The binder covers a largely helical patch on a tail assembly chaperone, where hydrophobic side chains lie beside a short loop bearing acidic residues. It is a nanobody of 124 residues, numbered sequentially along the chain rather than by an antibody scheme.

Target sequence: MSNIISLDNVREEADRKFGAPVPVQIDKDTTVYLRNAMRLKKEARKEILKQLDVIKLFNAKPDEDATEADNDKMAAAVFKILGLAAGKDSKTLLDAIDDDVAIATEVLSRWLEETQAGEASSSED

Starting nanobody: QVQLVESGGGLVQTGDSLRLSCAASGRISINYALGWFRQAPGKERELVAAITVLDASTYYADFAKGRFTISRDNAKNMLYLRMSSLKPEDTAVYYCAALPARSIYSRTPTADYWGQGTQVTVSS

Here is the predicted structure of the unmutated complex.
């Protein structure tokens, strides 16, 4: 009777230890989830890091030198990262964002803050 | 939506060190940087140093290299400027600022958000 592994209980413990999913409410009835970076597969994390490098290069290019192609690459990098973080929820999330790069960038910024906040806090003296 | 509050300014002597602090509130996009500008009397504001949100890449104006260090504590949302080997020429109002990262490398860097400024005075 007491040997049952409860996936809900195990998920709660993993969320406390490794970071909970970041919820994105796209309407009153629908919430999608971005996985915490500690919960992503190695391949997804590697690809996210690659796409963050694209954003870093974009950020290092002076405004007067940036082209529309540069803007397109940056936007694609943002959407790629969100898709990888959302996993199964990728299509639902990206459809709701509807190619709005400003909204996508804000969602990404919040995800990065949340997924790294636990590590920074735990390093306090 | 970004609020910036500086502290740590004051009167010091040539050769002294001083650390400026900036408490940031609100969201700062990954394509932004936090930075310090300064404005001496009768001069235009100039970028002193900046640190990018995404990867903490740093920029220093030529006059700051080797003497000033910018750093950020993401958990506390604090920006710091440690200034050493201060000279009378460093006398200015120092402003915490948030700017698009690409503005760091423009010919005339400027910011979207500004603090109220903190006075640094370096006496002979």
């Amino acid at each position: 009777m007491s040997n049952i592994i409860s996936l809900d209980n195990v998920r709660e413990e993993a969320d406390r230890k490794f970071g909970a999913p970041v919820p994105v409410q796209i309407d009153k009835d629908t919430t999608v989830y971005l996985r915490n970076a500690m919960r992503l597969k190695k391949e997804a994390r590697k690809e996210i890091l690659k796409q963050l490098d694209v954003i870093k290069l974009f950020n290092a290019k002076p405004d007067e030198d940036a082209t529309e192609a540069d803007n397109d690459k940056m936007a694609a990098a943002v959407f790629k990262i969100l898709g990888l973080a959302a996993g199964k929820d990728s299509k639902t999330l990206l459809d709701a964002i509807d190619d709005d790069v400003a909204i996508a960038t804000e969602v990404l910024s919040r995800w990065l803050e949340e997924t790294q906040a636990g590590e920074a806090s735990s390093s306090e003296d | 939506q970004v609020q910036l509050v500086e502290s740590g300014g004051g009167l010091v002597q040539t050769g002294d060190s001083l650390r400026l602090s900036c408490a940031a509130s609100g969201r700062i996009s990954i394509n932004y940087a936090l930075g310090w500008f300064r404005q001496a009397p009768g001069k235009e504001r100039e970028l002193v140093a900046a640190i990018t949100v995404l990867d903490a890449s740093t920029y220093y104006a030529d006059f700051a290299k080797g003497r000033f260090t910018i750093s950020r504590d993401n958990a506390k949302n604090m920006l710091y400027l440690r200034m050493s080997s201060l000279k009378p020429e460093d006398t200015a109002v120092y402003y915490c600022a948030a700017l698009p990262a690409r503005s760091i490398y423009s010919r005339t860097p400027t910011a979207d958000y500004w603090g109220q400024g903190t006075q640094v005075t370096v006496s002979s």

None of these nanobodies has been made or assayed, and all structures and outcomes are computed. Mutations always refer to the binder, and each round builds on the current lead, initially the starting design.

Round 1 tries I30T in CDR1 and Y105W in CDR3. As a result of I30T/Y105W, predicted affinity decreases. The binder's I30 packs against target I55, L108, S109 and L112, while its Y105 rests on target A60 and P62. Threonine offers this mostly hydrophobic site less nonpolar surface, and tryptophan adds bulk. Either could be responsible, and the variant has no reliable pose to examine.

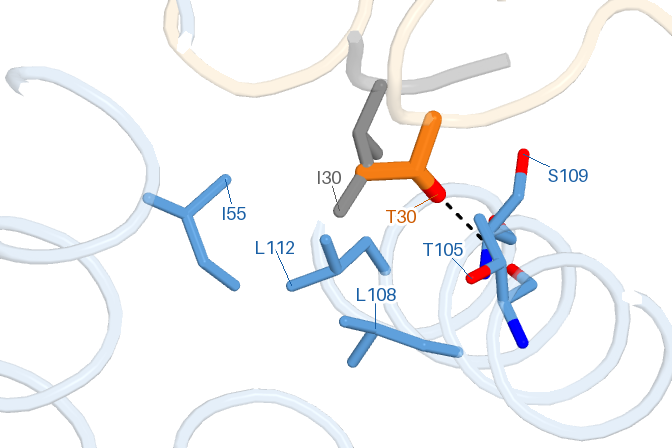
I30T near target I55, L108, S109 and L112, with the old side chain gray, the new one orange and target residues blue. Dashes in these pictures mark polar contacts in a single prediction; the text goes by what most predictions agree on, which may be fewer bonds.

In round 2, with A101G/R107P in CDR3, the binder is predicted to underperform the current lead. A101 touches target N59, and R107 holds target E64 through both a salt bridge and a backbone hydrogen bond. The variant's placement is uncertain, but proline has neither a charge nor a backbone NH, and glycine may loosen the loop.

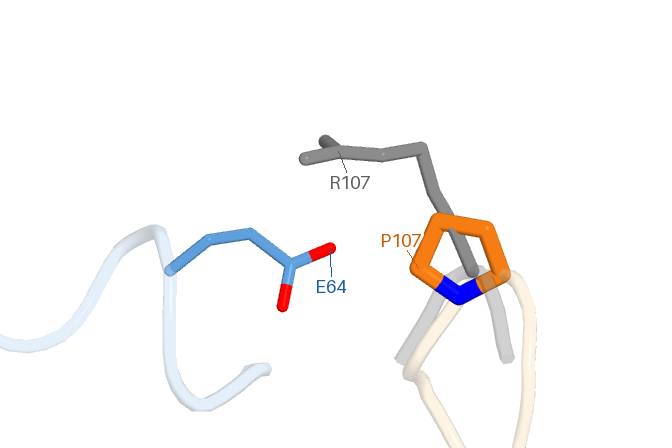
R107P beside target E64, with the variant laid onto the earlier design's pose.

In round 3, D55N/S106E is predicted to weaken binding. D55 in CDR2 lies against target K56, and S106 in CDR3 hydrogen-bonds to target E64. No dependable pose emerges, though a glutamate beside E64 would plausibly be repelled.

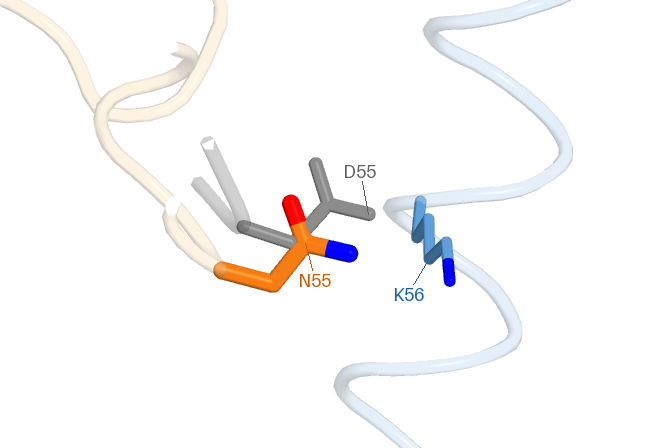
D55N beside target K56.

Round 4 brings N31S/S106I, and expected affinity falls. N31 in CDR1 only grazes target N59, whereas isoleucine at 106 removes the hydroxyl that bonds to target E64. That loss is a reasonable suspect, but the mutations arrive together and the variant cannot be placed with confidence.

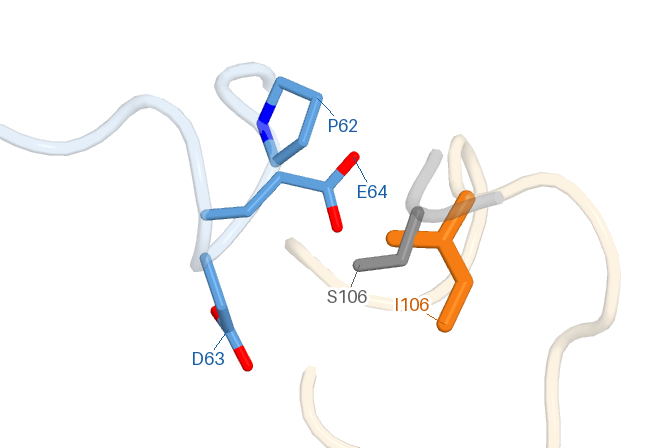
S106I near target P62, D63 and E64.

With S103G/Y105W in place in round 5, the modelled binder trails the current lead. S103 in CDR3 makes only slight contact with target D63, and the pose is again unresolved. Both tryptophan variants have now lost ground, suggesting a poor fit over target A60 and P62, although each carries a second mutation.

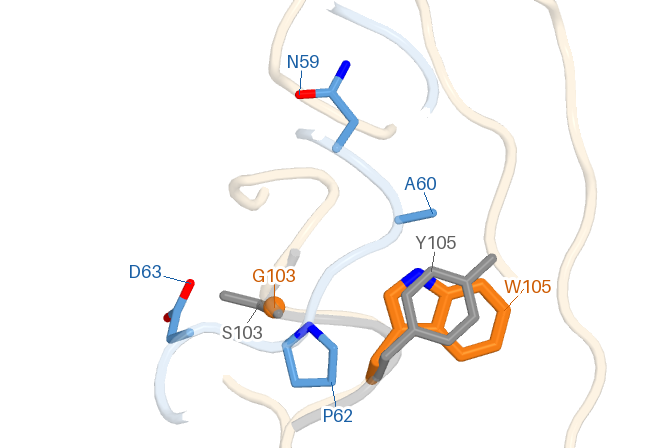
Y105W and S103G near target N59, A60, P62 and D63.

In round 6, R27G/D55S is predicted to strengthen binding. R27 in CDR1 presses against target R110, bringing two positive charges together. Glycine removes that pairing and merely brushes target E113, while S55 keeps the contact with target K56. Relief of repulsion is a likely explanation, though the serine may contribute. Both mutations pass into the current lead.

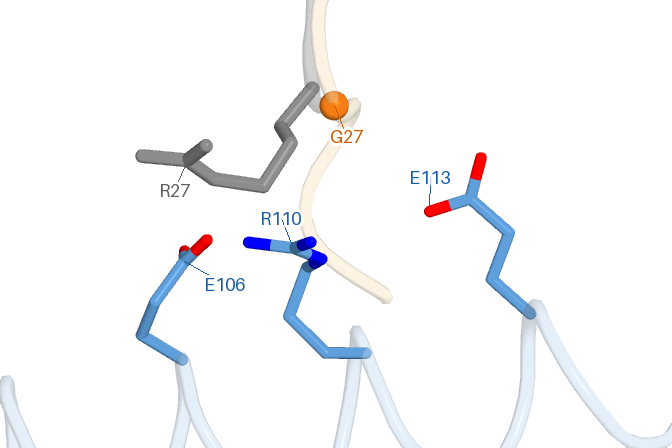
R27G near target E106, R110 and E113.

Round 7 introduces G27Y, and predicted affinity holds about level. The tyrosine packs against target E106 and S109, which glycine does not reach, yet covering this polar surface apparently earns little. G27 stays.

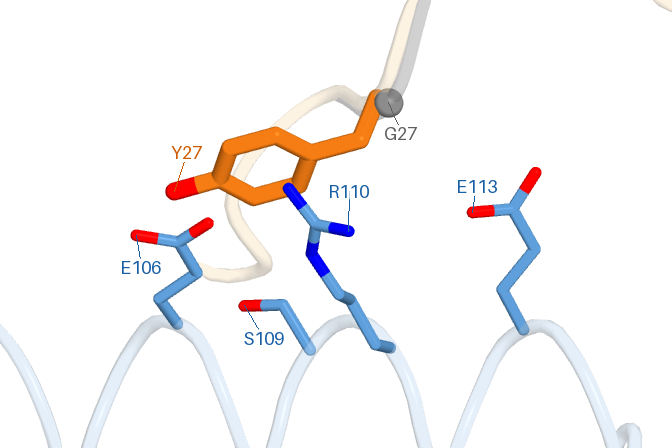
G27Y near target E106, S109, R110 and E113.

With R102G/Y105G in round 8, the binder is predicted to fall far behind the current lead. R102 in CDR3 lies along target F58, N59 and K61 and forms a salt bridge with D63, while Y105 covers target A60 and P62. Two glycines strip away these side chains and probably make the loop more flexible. No trustworthy pose remains.

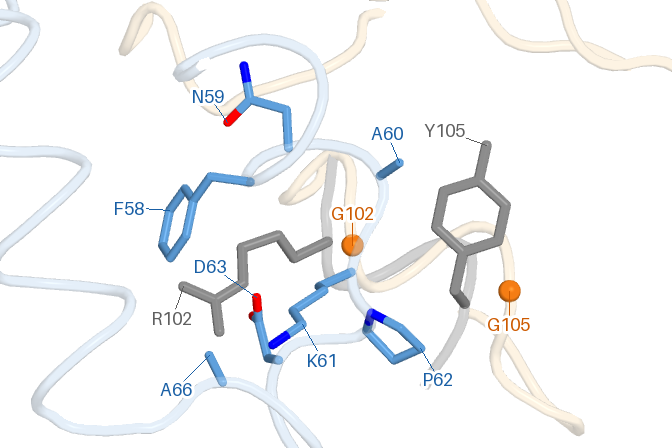
R102G and Y105G beside the target stretch from F58 to D63.

In round 9, N31T/Y105I is predicted to weaken binding sharply. N31 has only glancing contacts with target N59, M74 and T105, and Y105 sits on target A60 and P62. Both replacements branch at the beta carbon and might strain their loops, but without a reliable pose the cause stays open.

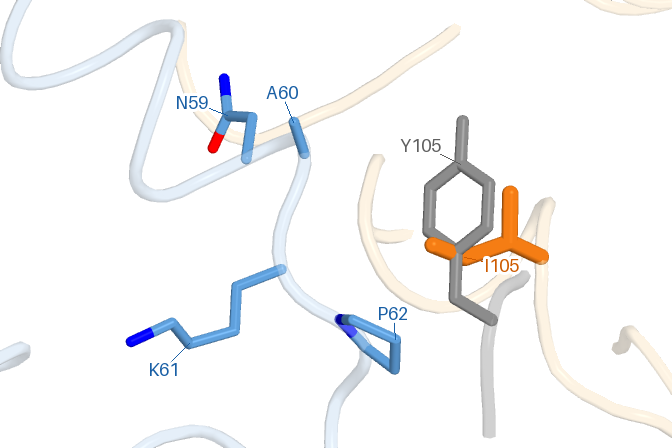
Y105I near target N59, A60, K61 and P62.

Round 10 applies S57D/Y105N, and computed affinity increases. Position 57 in CDR2 makes no steady target contact with either side chain. N105 still packs on target P62 and now hydrogen-bonds to the backbone of A60, suggesting that a small amide suits this exposed stretch of main chain. An indirect effect of D57 cannot be excluded, and both mutations are carried forward.

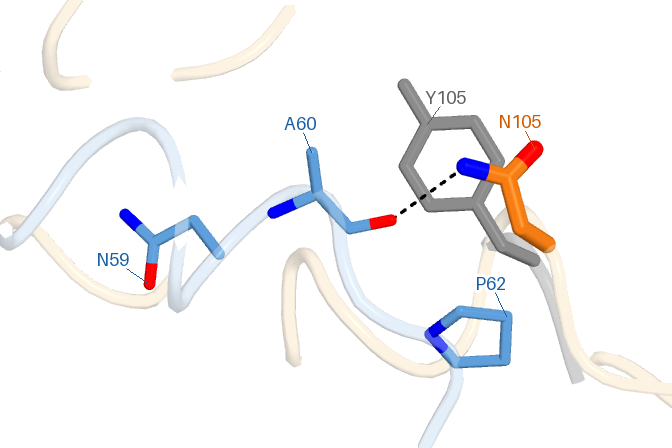
Y105N near target N59, A60 and P62.

With N31L alone in round 11, the binder is predicted to outbind the current lead by a wide margin. The asparagine only skims target I55, N59, M74 and T105, whereas leucine packs against F58, M74 and T105. The two side chains are similar in size, so the gain probably comes from placing hydrocarbon, instead of a polar amide, against phenylalanine and methionine. L31 joins the current lead.

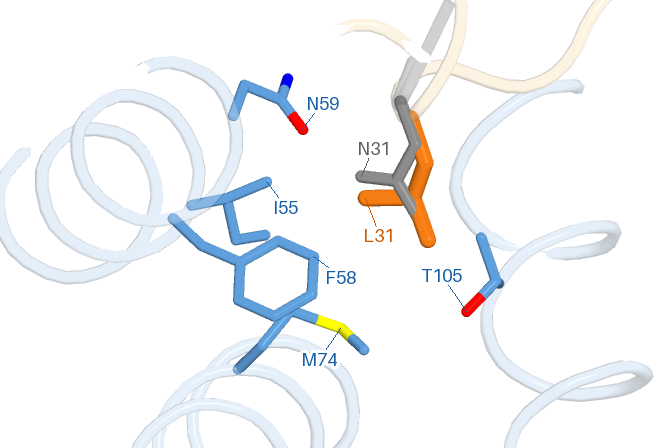
N31L among target I55, F58, N59, M74 and T105.

In round 12, S106M is predicted to weaken binding. In the current lead, S106 hydrogen-bonds to target E64 and to the backbone of D63. Methionine hardly reaches either, and the neighboring R107 loses its backbone hydrogen bond to E64. This single mutation supports the earlier suspicion that the small hydroxyl helps seat CDR3, and S106 is retained.

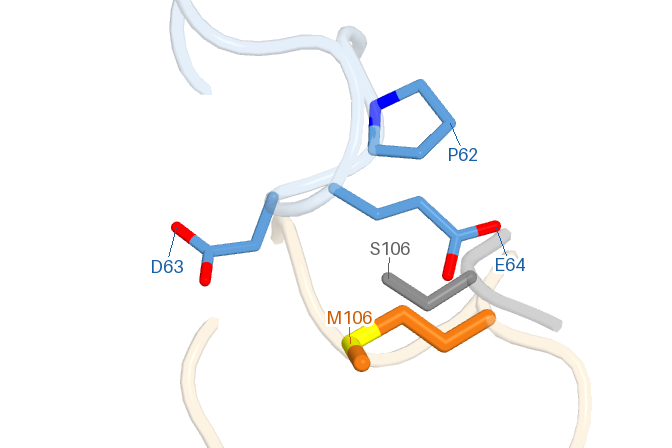
S106M near target P62, D63 and E64.

After A56R in round 13, expected affinity is essentially unchanged. Neither alanine nor arginine at this CDR2 position keeps a steady contact with the target, so the added charge seems to find no partner. A56 remains.

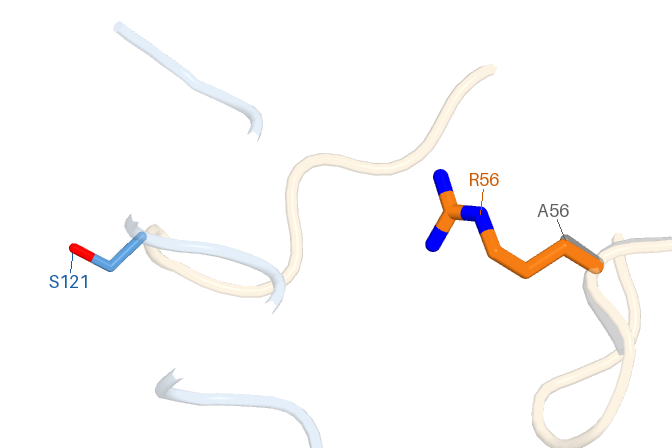
A56R shown with target S121.

With N105Y/R107N in round 14, the modelled binder roughly matches the current lead. N105, by now only packing on target P62, gives way to a tyrosine covering A60 as well. N107 trades the salt bridge with target E64 for a hydrogen bond and preserves the backbone bond, while the binder's R102 loses its backbone bond to target D63. Gains and losses may cancel, and the pair is not adopted.

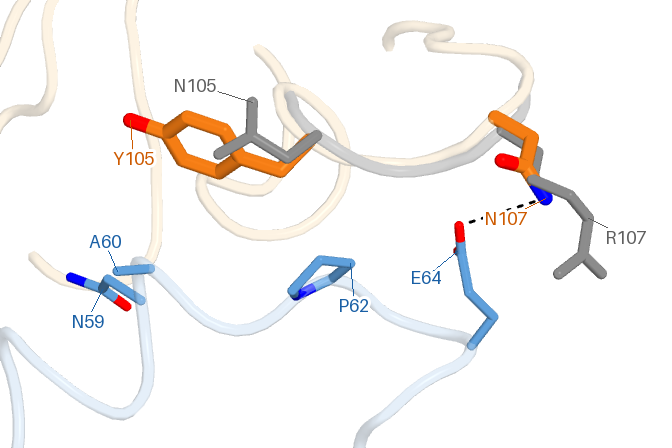
N105Y and R107N near target N59, A60, P62 and E64.

In round 15, S29Y/R107Y is predicted to weaken binding greatly. S29 in CDR1 grazes target T105 and S109, and Y29 packs on T105. Y107 keeps its packing and backbone bond with target E64 but forms no salt bridge, and S106 loses its bond to the backbone of target D63. New contacts, from binder I30 to target T105 and from binder R102 to the backbone of target K61, evidently do not compensate. Unlike asparagine, tyrosine at 107 makes no side-chain hydrogen bond to E64, which may matter, though Y29 could share the blame.

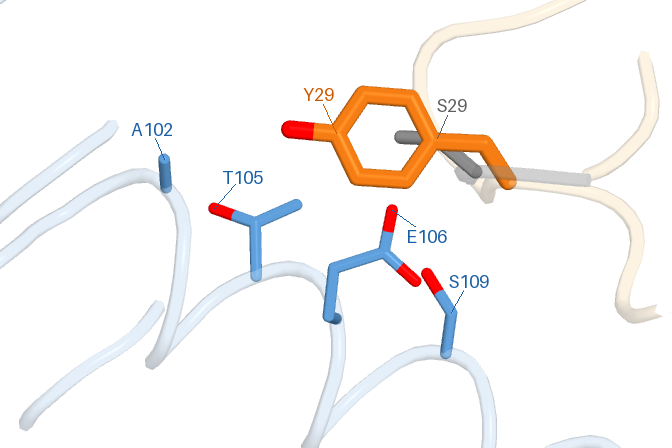
S29Y near target A102, T105, E106 and S109.

The best design overall is the one from round 11, carrying R27G/N31L/D55S/S57D/Y105N. Its modelled interface is confident, and it is predicted to bind far more strongly than the starting nanobody.

Final nanobody: QVQLVESGGGLVQTGDSLRLSCAASGGISILYALGWFRQAPGKERELVAAITVLSADTYYADFAKGRFTISRDNAKNMLYLRMSSLKPEDTAVYYCAALPARSINSRTPTADYWGQGTQVTVSS

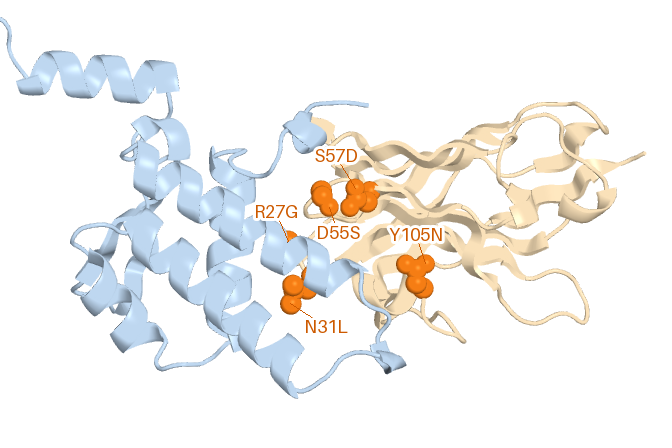
The final complex, with the target pale blue, the binder pale orange and side chains that differ from the start as orange spheres.

On the target's helices, the predictions favor aliphatic side chains: binder I30 against I55, L108 and L112, and above all L31 against F58, M74 and T105. Binder L54 and S55 extend the contact over target K56. On the acidic loop, they favor polar partners: R102 for target D63, a small hydroxyl at 106, and arginine or perhaps asparagine at 107 for target E64. Position 105 accommodates asparagine or tyrosine over target P62.

The same predictions argue against acidic or hydrophobic replacements at 106 and, less firmly because the mutations were paired, against a positive charge at 27 beside target R110, glycine at 102, proline or tyrosine at 107, and tryptophan, isoleucine or glycine at 105. Extra bulk at 27 or 56 brings no computed benefit.